# Fitting a nanobody to the helical face of SdhE

An exposed phenylalanine marks this site on SdhE, an FAD assembly factor from Gammaproteobacteria. Its ring projects from a helix among aliphatic and charged side chains, with the protein's C-terminal tail nearby.

Target sequence: MINPLRKAKLMWHCRRGMLELDLILIRFAESYLDTMTEKQVDTFDELLGCTDPELFSWLMGHAKPVDKELLEIVEFIKLHDKPGQVGHLR

Starting nanobody (VHH): QGQLVESGGGLVQPGGSLRLSCADAGDTEYALWTAWYRQAPGKERELVARIEKYGSPDYADFVKGRFTISRDNAKSTLYLQMNSLKPEDTAMYYCARVDVYDTDRLYWGQGTRVTVSA

Folding the sequences together gives this model.
Amino acid sequence: MINPLRKAKLMWHCRRGMLELDLILIRFAESYLDTMTEKQVDTFDELLGCTDPELFSWLMGHAKPVDKELLEIVEFIKLHDKPGQVGHLR
Amino acid sequence: QGQLVESGGGLVQPGGSLRLSCADAGDTEYALWTAWYRQAPGKERELVARIEKYGSPDYADFVKGRFTISRDNAKSTLYLQMNSLKPEDTAMYYCARVDVYDTDRLYWGQGTRVTVSA
């Protein structure tokens, strides 16, 4: 279980000043941080250390991170932020 | 598609149990989640249970604690333990996977048939 102080700090870092980006990050953190391993939390922490243009292009746009761990968490966030889309047949 | 192989289906009486297996020969490191779906005759395929890369397993409402999804990473195998089976559970059961490189595509197995009847 994540340390409450670390969780609070990460929640503050989700606030980038861009409403849609802030909401997608905050929704993910509230839903998943408590069940993530420390290594997985480190990856999210690393993601929040990326620049706002990078985060915007990945989470709001169509670009993909080159780093595997960042790619995984970015794609997971995007997949689970889309109402009614997760795991459906195409 | 050819990387997922389901087994363990069969004929069982109401109240009985079955354990379904899904052998995943693919590289599970790239899976964002794996899941069991089912499709009864004349109905749409529906999610039964899912294991996500982050978070706890997720179940459809109709499961109501009767099924348990699990994964044995050493064997690259996904399981569905089905208890207290009902006639309405009769369906083809499929395992599925979503990979990080194409999250709009589900990879499917061929399915295994479960029939629950007296």

Numbering is sequential along each chain and follows no antibody scheme. Structures and outcomes are computed, not measured: each effect reflects how a structure predictor rates the interface.

At the start, the nanobody's CDR1 and CDR2 loops gather around that phenylalanine, target Phe76, while CDR3 meets Leu71, Glu72 and Glu75 on the same helix. Each design makes one mutation in the template, meaning the best sequence so far, and is compared with it.

## 1. L32N

L32N, in CDR1, comes out behind in the prediction. Binder Leu32 rests against target Glu75, Phe76 and Leu79, whereas the asparagine design cannot be placed reliably. A polar amide probably suits this largely nonpolar patch poorly, despite its similar size.

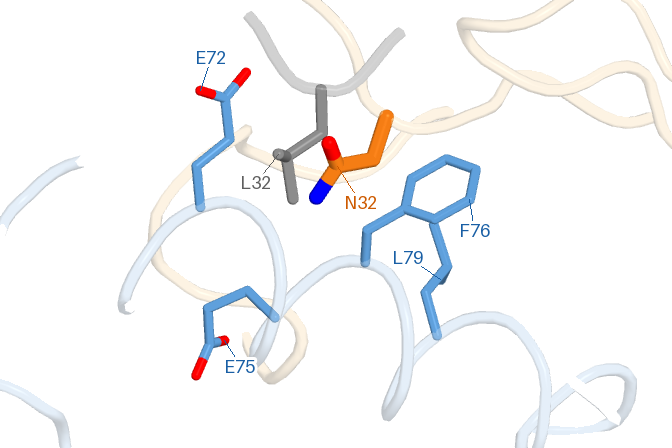
L32N beside target Glu72, Glu75, Phe76 and Leu79, with the old side chain gray, the new one orange and target residues blue. Each close-up shows one of several predicted models, with close polar atoms joined by dashes; the text counts only contacts that most of the models share.

## 2. L32V

With L32V, the nanobody is expected to be a weaker binder, so Leu32 stays. Again the binding geometry is uncertain. Valine is nonpolar but shorter and branched nearer the backbone, which suggests that leucine's shape matters along with its hydrophobicity.

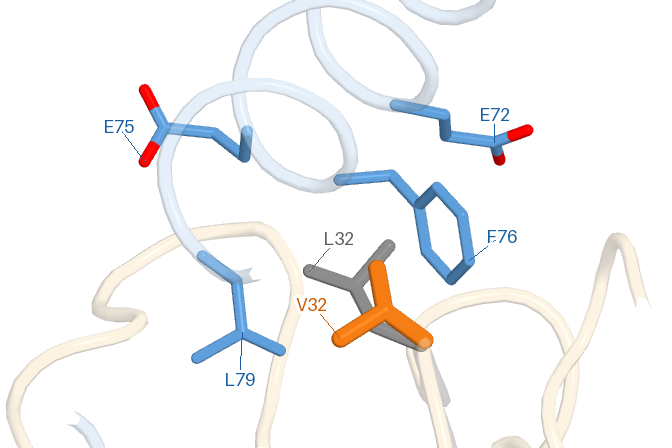
L32V with target Glu72, Glu75, Phe76 and Leu79.

## 3. Y101G

Y101G, in CDR3, comes out about level and is not kept. The ring's contact with target Leu71 gives way to a backbone hydrogen bond to target Glu75, which now touches binder Thr103 in place of Val100. These gains and losses may roughly cancel.

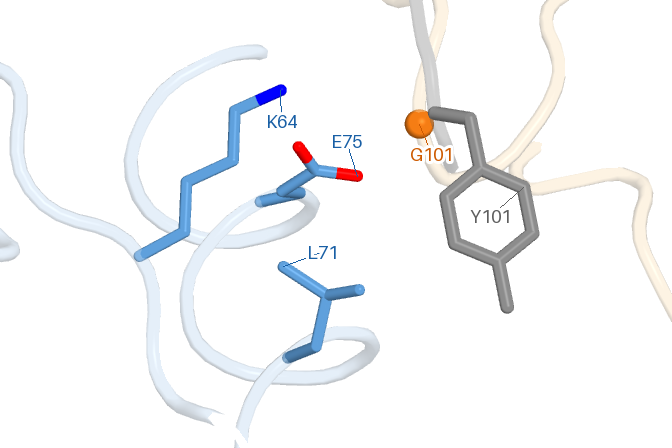
Y101G with target Lys64, Leu71 and Glu75.

## 4. L106W

The prediction puts L106W behind the template. Leu106, in the binder's CDR3, only grazes target Leu89, and tryptophan leaves the complex without a dependable arrangement. The indole may be too bulky, since a light contact need not mean spare room.

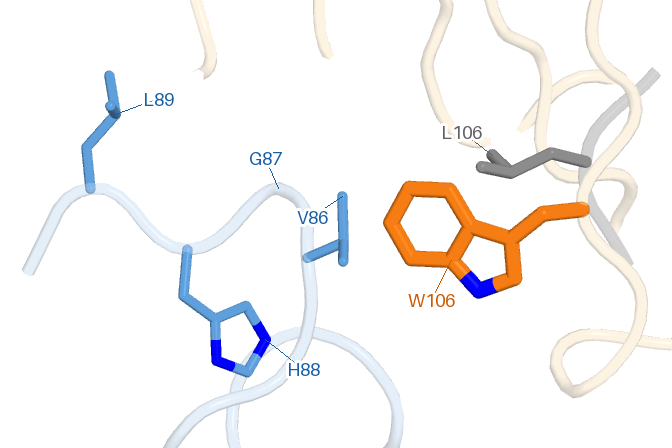
L106W with target Val86, Gly87, His88 and Leu89.

## 5. Y30N

Y30N comes out ahead in the prediction and becomes the template. The CDR1 tyrosine lies against target Lys68, while asparagine hydrogen-bonds to it, plausibly a better match for an exposed, charged side chain. Binder Tyr101 also gains contact with that lysine, and binder Tyr54 adds a hydrogen bond to the backbone of target Ile73.

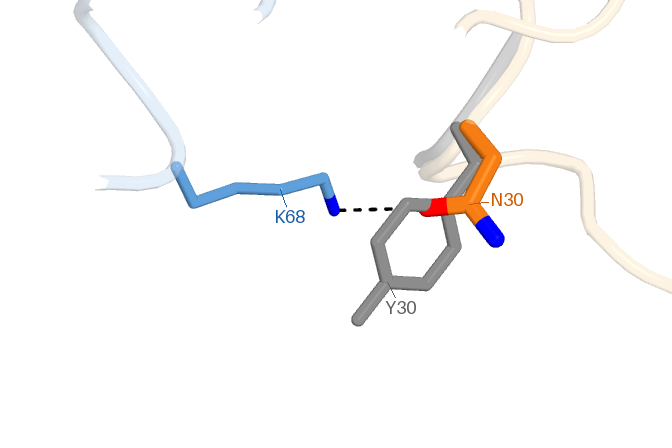
Y30N with target Lys68.

## 6. Y54I

Y54I is expected to make a much weaker binder. Tyr54 in CDR2 nestles among target Met36, Gln40, Ile73 and Phe76 and hydrogen-bonds to the Ile73 backbone. Isoleucine yields no trustworthy model of the complex, probably because it lacks both the ring's reach and its hydroxyl.

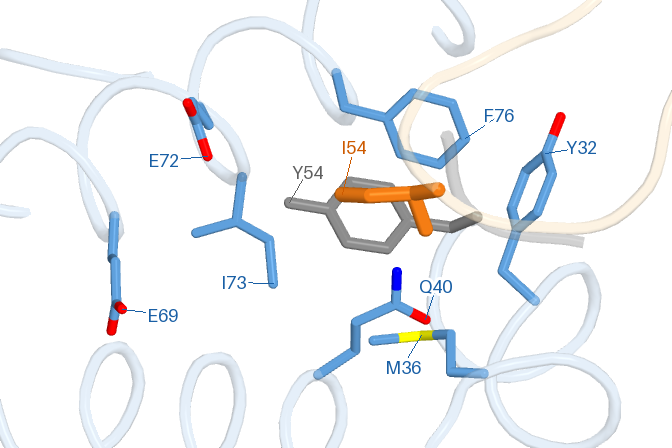
Y54I with target residues including Met36, Gln40, Ile73 and Phe76.

## 7. W33I

W33I, in CDR1, is expected to give a stronger binder and is carried forward. Tryptophan touches Val86 in the target's tail, whereas isoleucine meets Leu79 on the helix, where a compact aliphatic group may fit more easily. The gain comes even though binder Arg50 now sits near another positive charge, target Arg90.

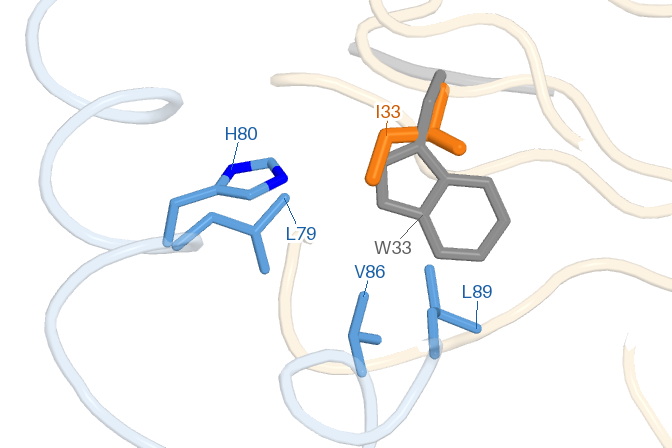
W33I with target Leu79, His80, Val86 and Leu89.

## 8. K53T

K53T falls far behind in the prediction. Lys53 in CDR2 lies along target Glu72 and forms a salt bridge with it, but threonine retains only the backbone hydrogen bond to target Gln40. Other contacts reshuffle, and a new hydrogen bond from binder Thr103 to target Glu75 apparently cannot make up for lysine's fit against Glu72.

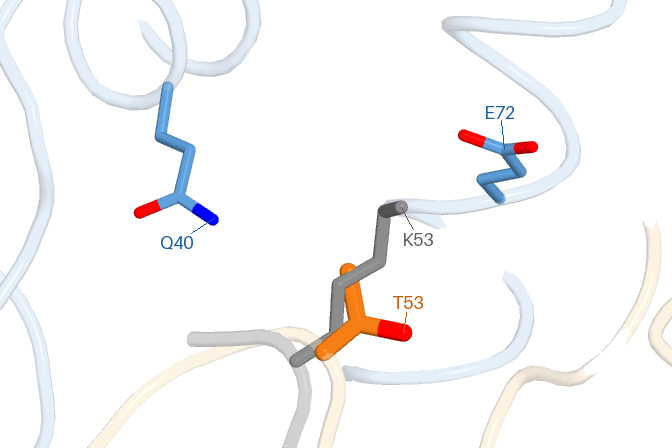
K53T with target Gln40 and Glu72.

## 9. Y54V

The Y54V design comes out far behind the template. Binder Tyr54 by now also touches target Tyr32 and makes a backbone hydrogen bond to target Thr35. Valine, like isoleucine, leaves the nanobody's placement unresolved, suggesting that a small branched hydrophobe cannot fill this pocket.

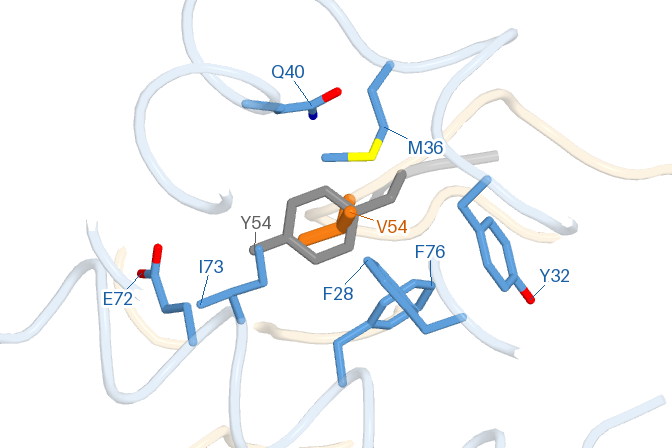
Y54V with target residues including Tyr32, Met36, Gln40, Ile73 and Phe76.

## 10. K53S

A much weaker binder is expected from K53S. Serine keeps the backbone hydrogen bond to target Gln40 but gives up target Glu72, and binder Glu52 loses its hold on target Tyr32. Binder Arg50 no longer crowds target Arg90, yet that relief seems small beside the losses.

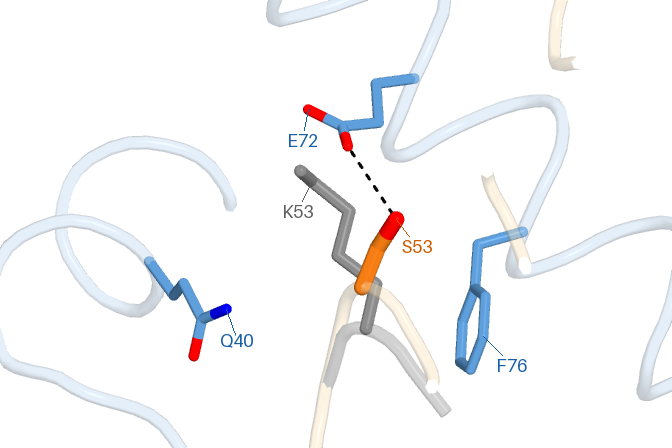
K53S with target Gln40, Glu72 and Phe76.

## 11. D58P

D58P, in CDR2, moves ahead in the prediction and joins the template. Aspartate's salt bridge with target Arg90 is traded for proline's nonpolar contact with target Leu89, which binder framework residue Leu47 now touches too. Binder Arg50 is no longer close to Arg90 and hydrogen-bonds to the backbone of target Val86. A better-seated tail may be worth more than an exposed salt bridge.

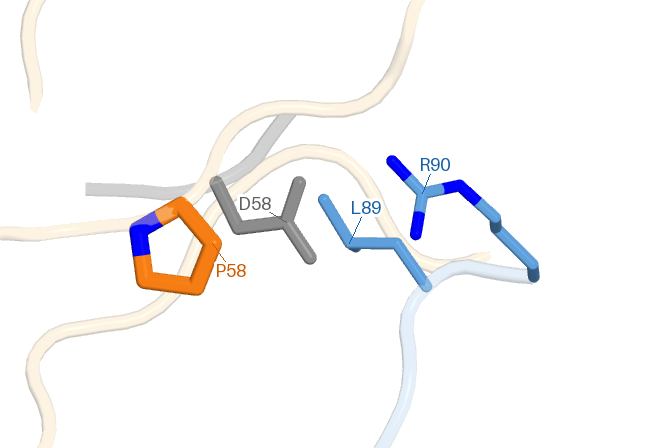
D58P with target Leu89 and Arg90.

## 12. Y101H

The prediction places Y101H far behind. Binder Tyr101 spans target Lys68 and Leu71, while the smaller, more polar histidine only brushes Leu71. Binder Ser56 also loses its backbone hydrogen bond to target Thr35. Size alone cannot explain this, since glycine is tolerated in design 3, although that design has an earlier template and a compensating hydrogen bond.

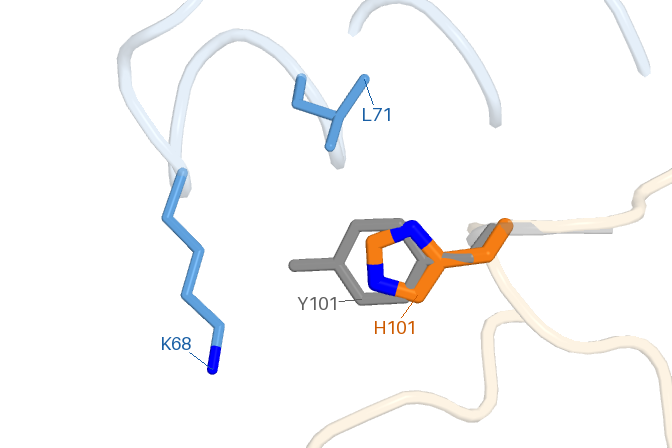
Y101H with target Lys68 and Leu71.

## 13. V100A

With V100A, expected binding is much weaker. Val100 in CDR3 covers target Leu71, Glu72 and Glu75, but alanine reaches only Glu72. Valine's methyl groups probably fill space against the leucine and the glutamates' carbon stems. Contacts along the tail change too, as binder Arg50 swaps its hydrogen bonds to the target backbone from Val86 and Gly87 to Leu89.

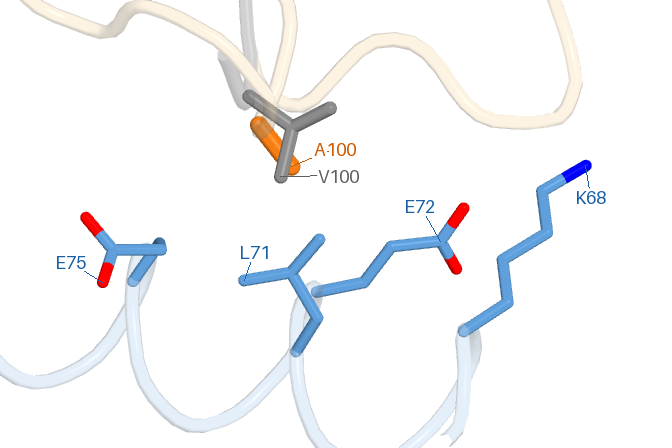
V100A with target Lys68, Leu71, Glu72 and Glu75.

## 14. D104Y

D104Y lands far behind in the prediction. Neither residue at this CDR3 position touches the target consistently, so direct contacts do not explain the result. The nanobody shifts, however, separating binder Leu32, Leu47 and Arg50 from target Glu72, Leu89 and Gly87, respectively. Aspartate may help set the loop's shape.

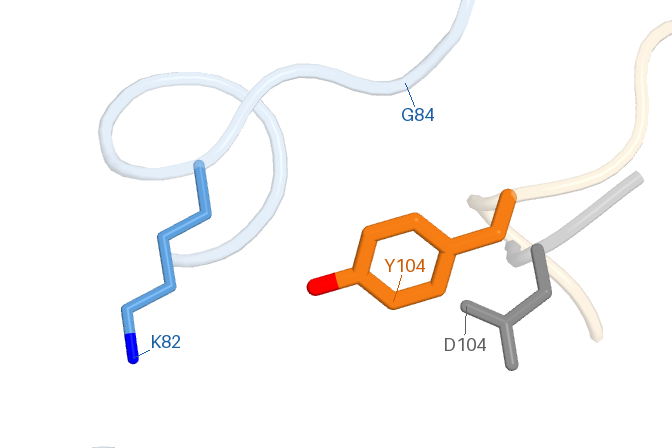
D104Y with target Lys82 and Gly84.

## 15. G55F

G55F is expected to weaken binding greatly. Gly55 in CDR2 makes a backbone hydrogen bond to target Gln40, which phenylalanine exchanges for contacts with target Tyr32, Thr35 and Phe76. Further contacts appear elsewhere, but binder Arg50 releases the backbone of target Val86 and Gly87. The turn may need glycine's small size or flexibility more than added surface.

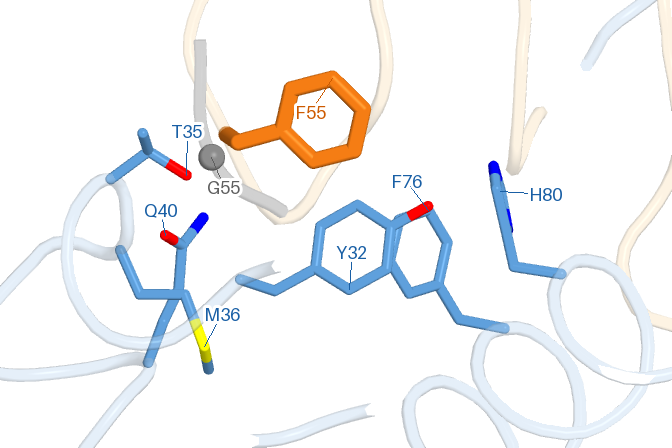
G55F with target residues including Tyr32, Thr35, Gln40 and Phe76.

## 16. K53R

K53R comes out far behind in the prediction. Arginine preserves lysine's contact and salt bridge with target Glu72, as well as the backbone hydrogen bond to target Gln40, so local contacts leave the drop unexplained. Binder Leu32, Leu47 and Arg50 lose contacts elsewhere, hinting that the larger group disturbs the overall fit. Positive charge alone appears insufficient.

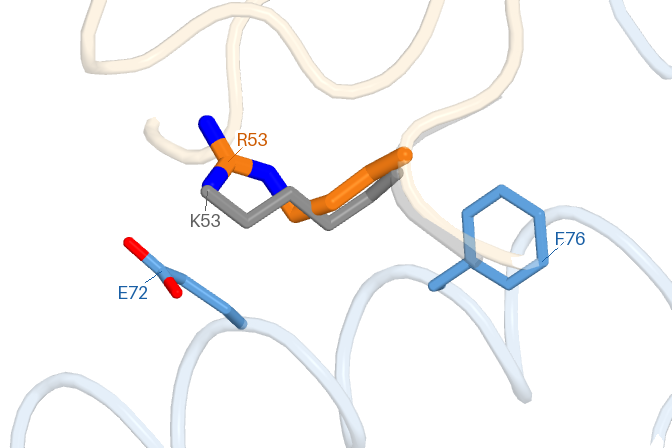
K53R with target Glu72 and Phe76.

## 17. E29D

E29D, in CDR1, is expected to give a stronger binder and is kept. Glutamate and aspartate both make only marginal contact with target Lys68 and Glu72. The side chain shortens while keeping its charge, and the contacts do not reveal why that helps.

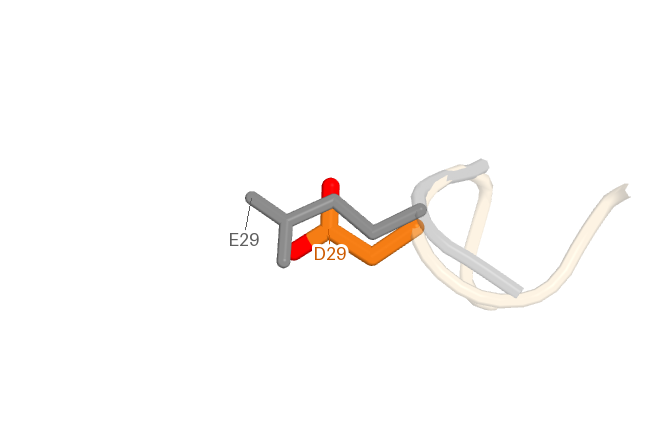
E29D, with no target residue close enough to be drawn.

## What this target wants

The best design carries E29D+Y30N+W33I+D58P. It comes out far ahead of the start in the prediction, with a confidently modelled interface.

Final sequence: QGQLVESGGGLVQPGGSLRLSCADAGDTDNALITAWYRQAPGKERELVARIEKYGSPPYADFVKGRFTISRDNAKSTLYLQMNSLKPEDTAMYYCARVDVYDTDRLYWGQGTRVTVSA

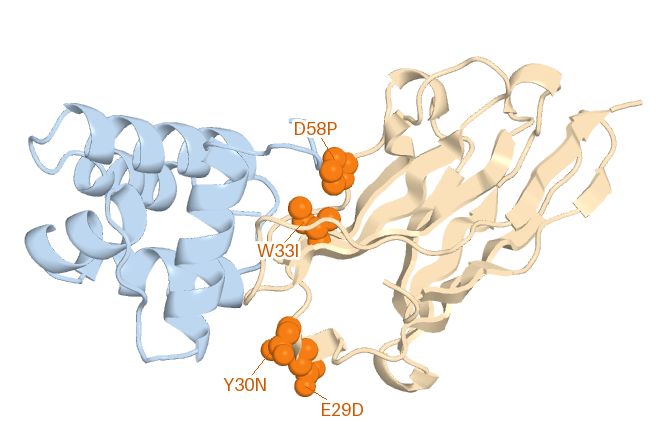
The final complex, with the target pale blue, the binder pale orange and the side chains changed by E29D+Y30N+W33I+D58P as orange spheres.

The predictions favor an interface built around CDR2. Binder Tyr54 supplies a ring beside target Phe76 and a hydroxyl for the Ile73 backbone. On either side, binder position 53 prefers lysine specifically, facing target Glu72, and position 55 prefers glycine, whose backbone meets target Gln40.

Along the helix, they favor well-fitted hydrophobic side chains: binder Leu32 and Ile33 around target Phe76, and binder Val100 and Tyr101 over target Leu71. At the edges, they prefer binder Asn30 as a hydrogen-bond partner for target Lys68, with Asp29 alongside, and binder Pro58 and Leu47 against target Leu89, with binder Arg50 holding the tail's backbone.

The predictions argue against shrinking binder positions 32, 54 or 100, making 32 polar, placing histidine at 101, or replacing Lys53 even with arginine. They also disfavor large aromatic side chains at binder positions 55, 104 and 106, even where a ring adds contacts of its own.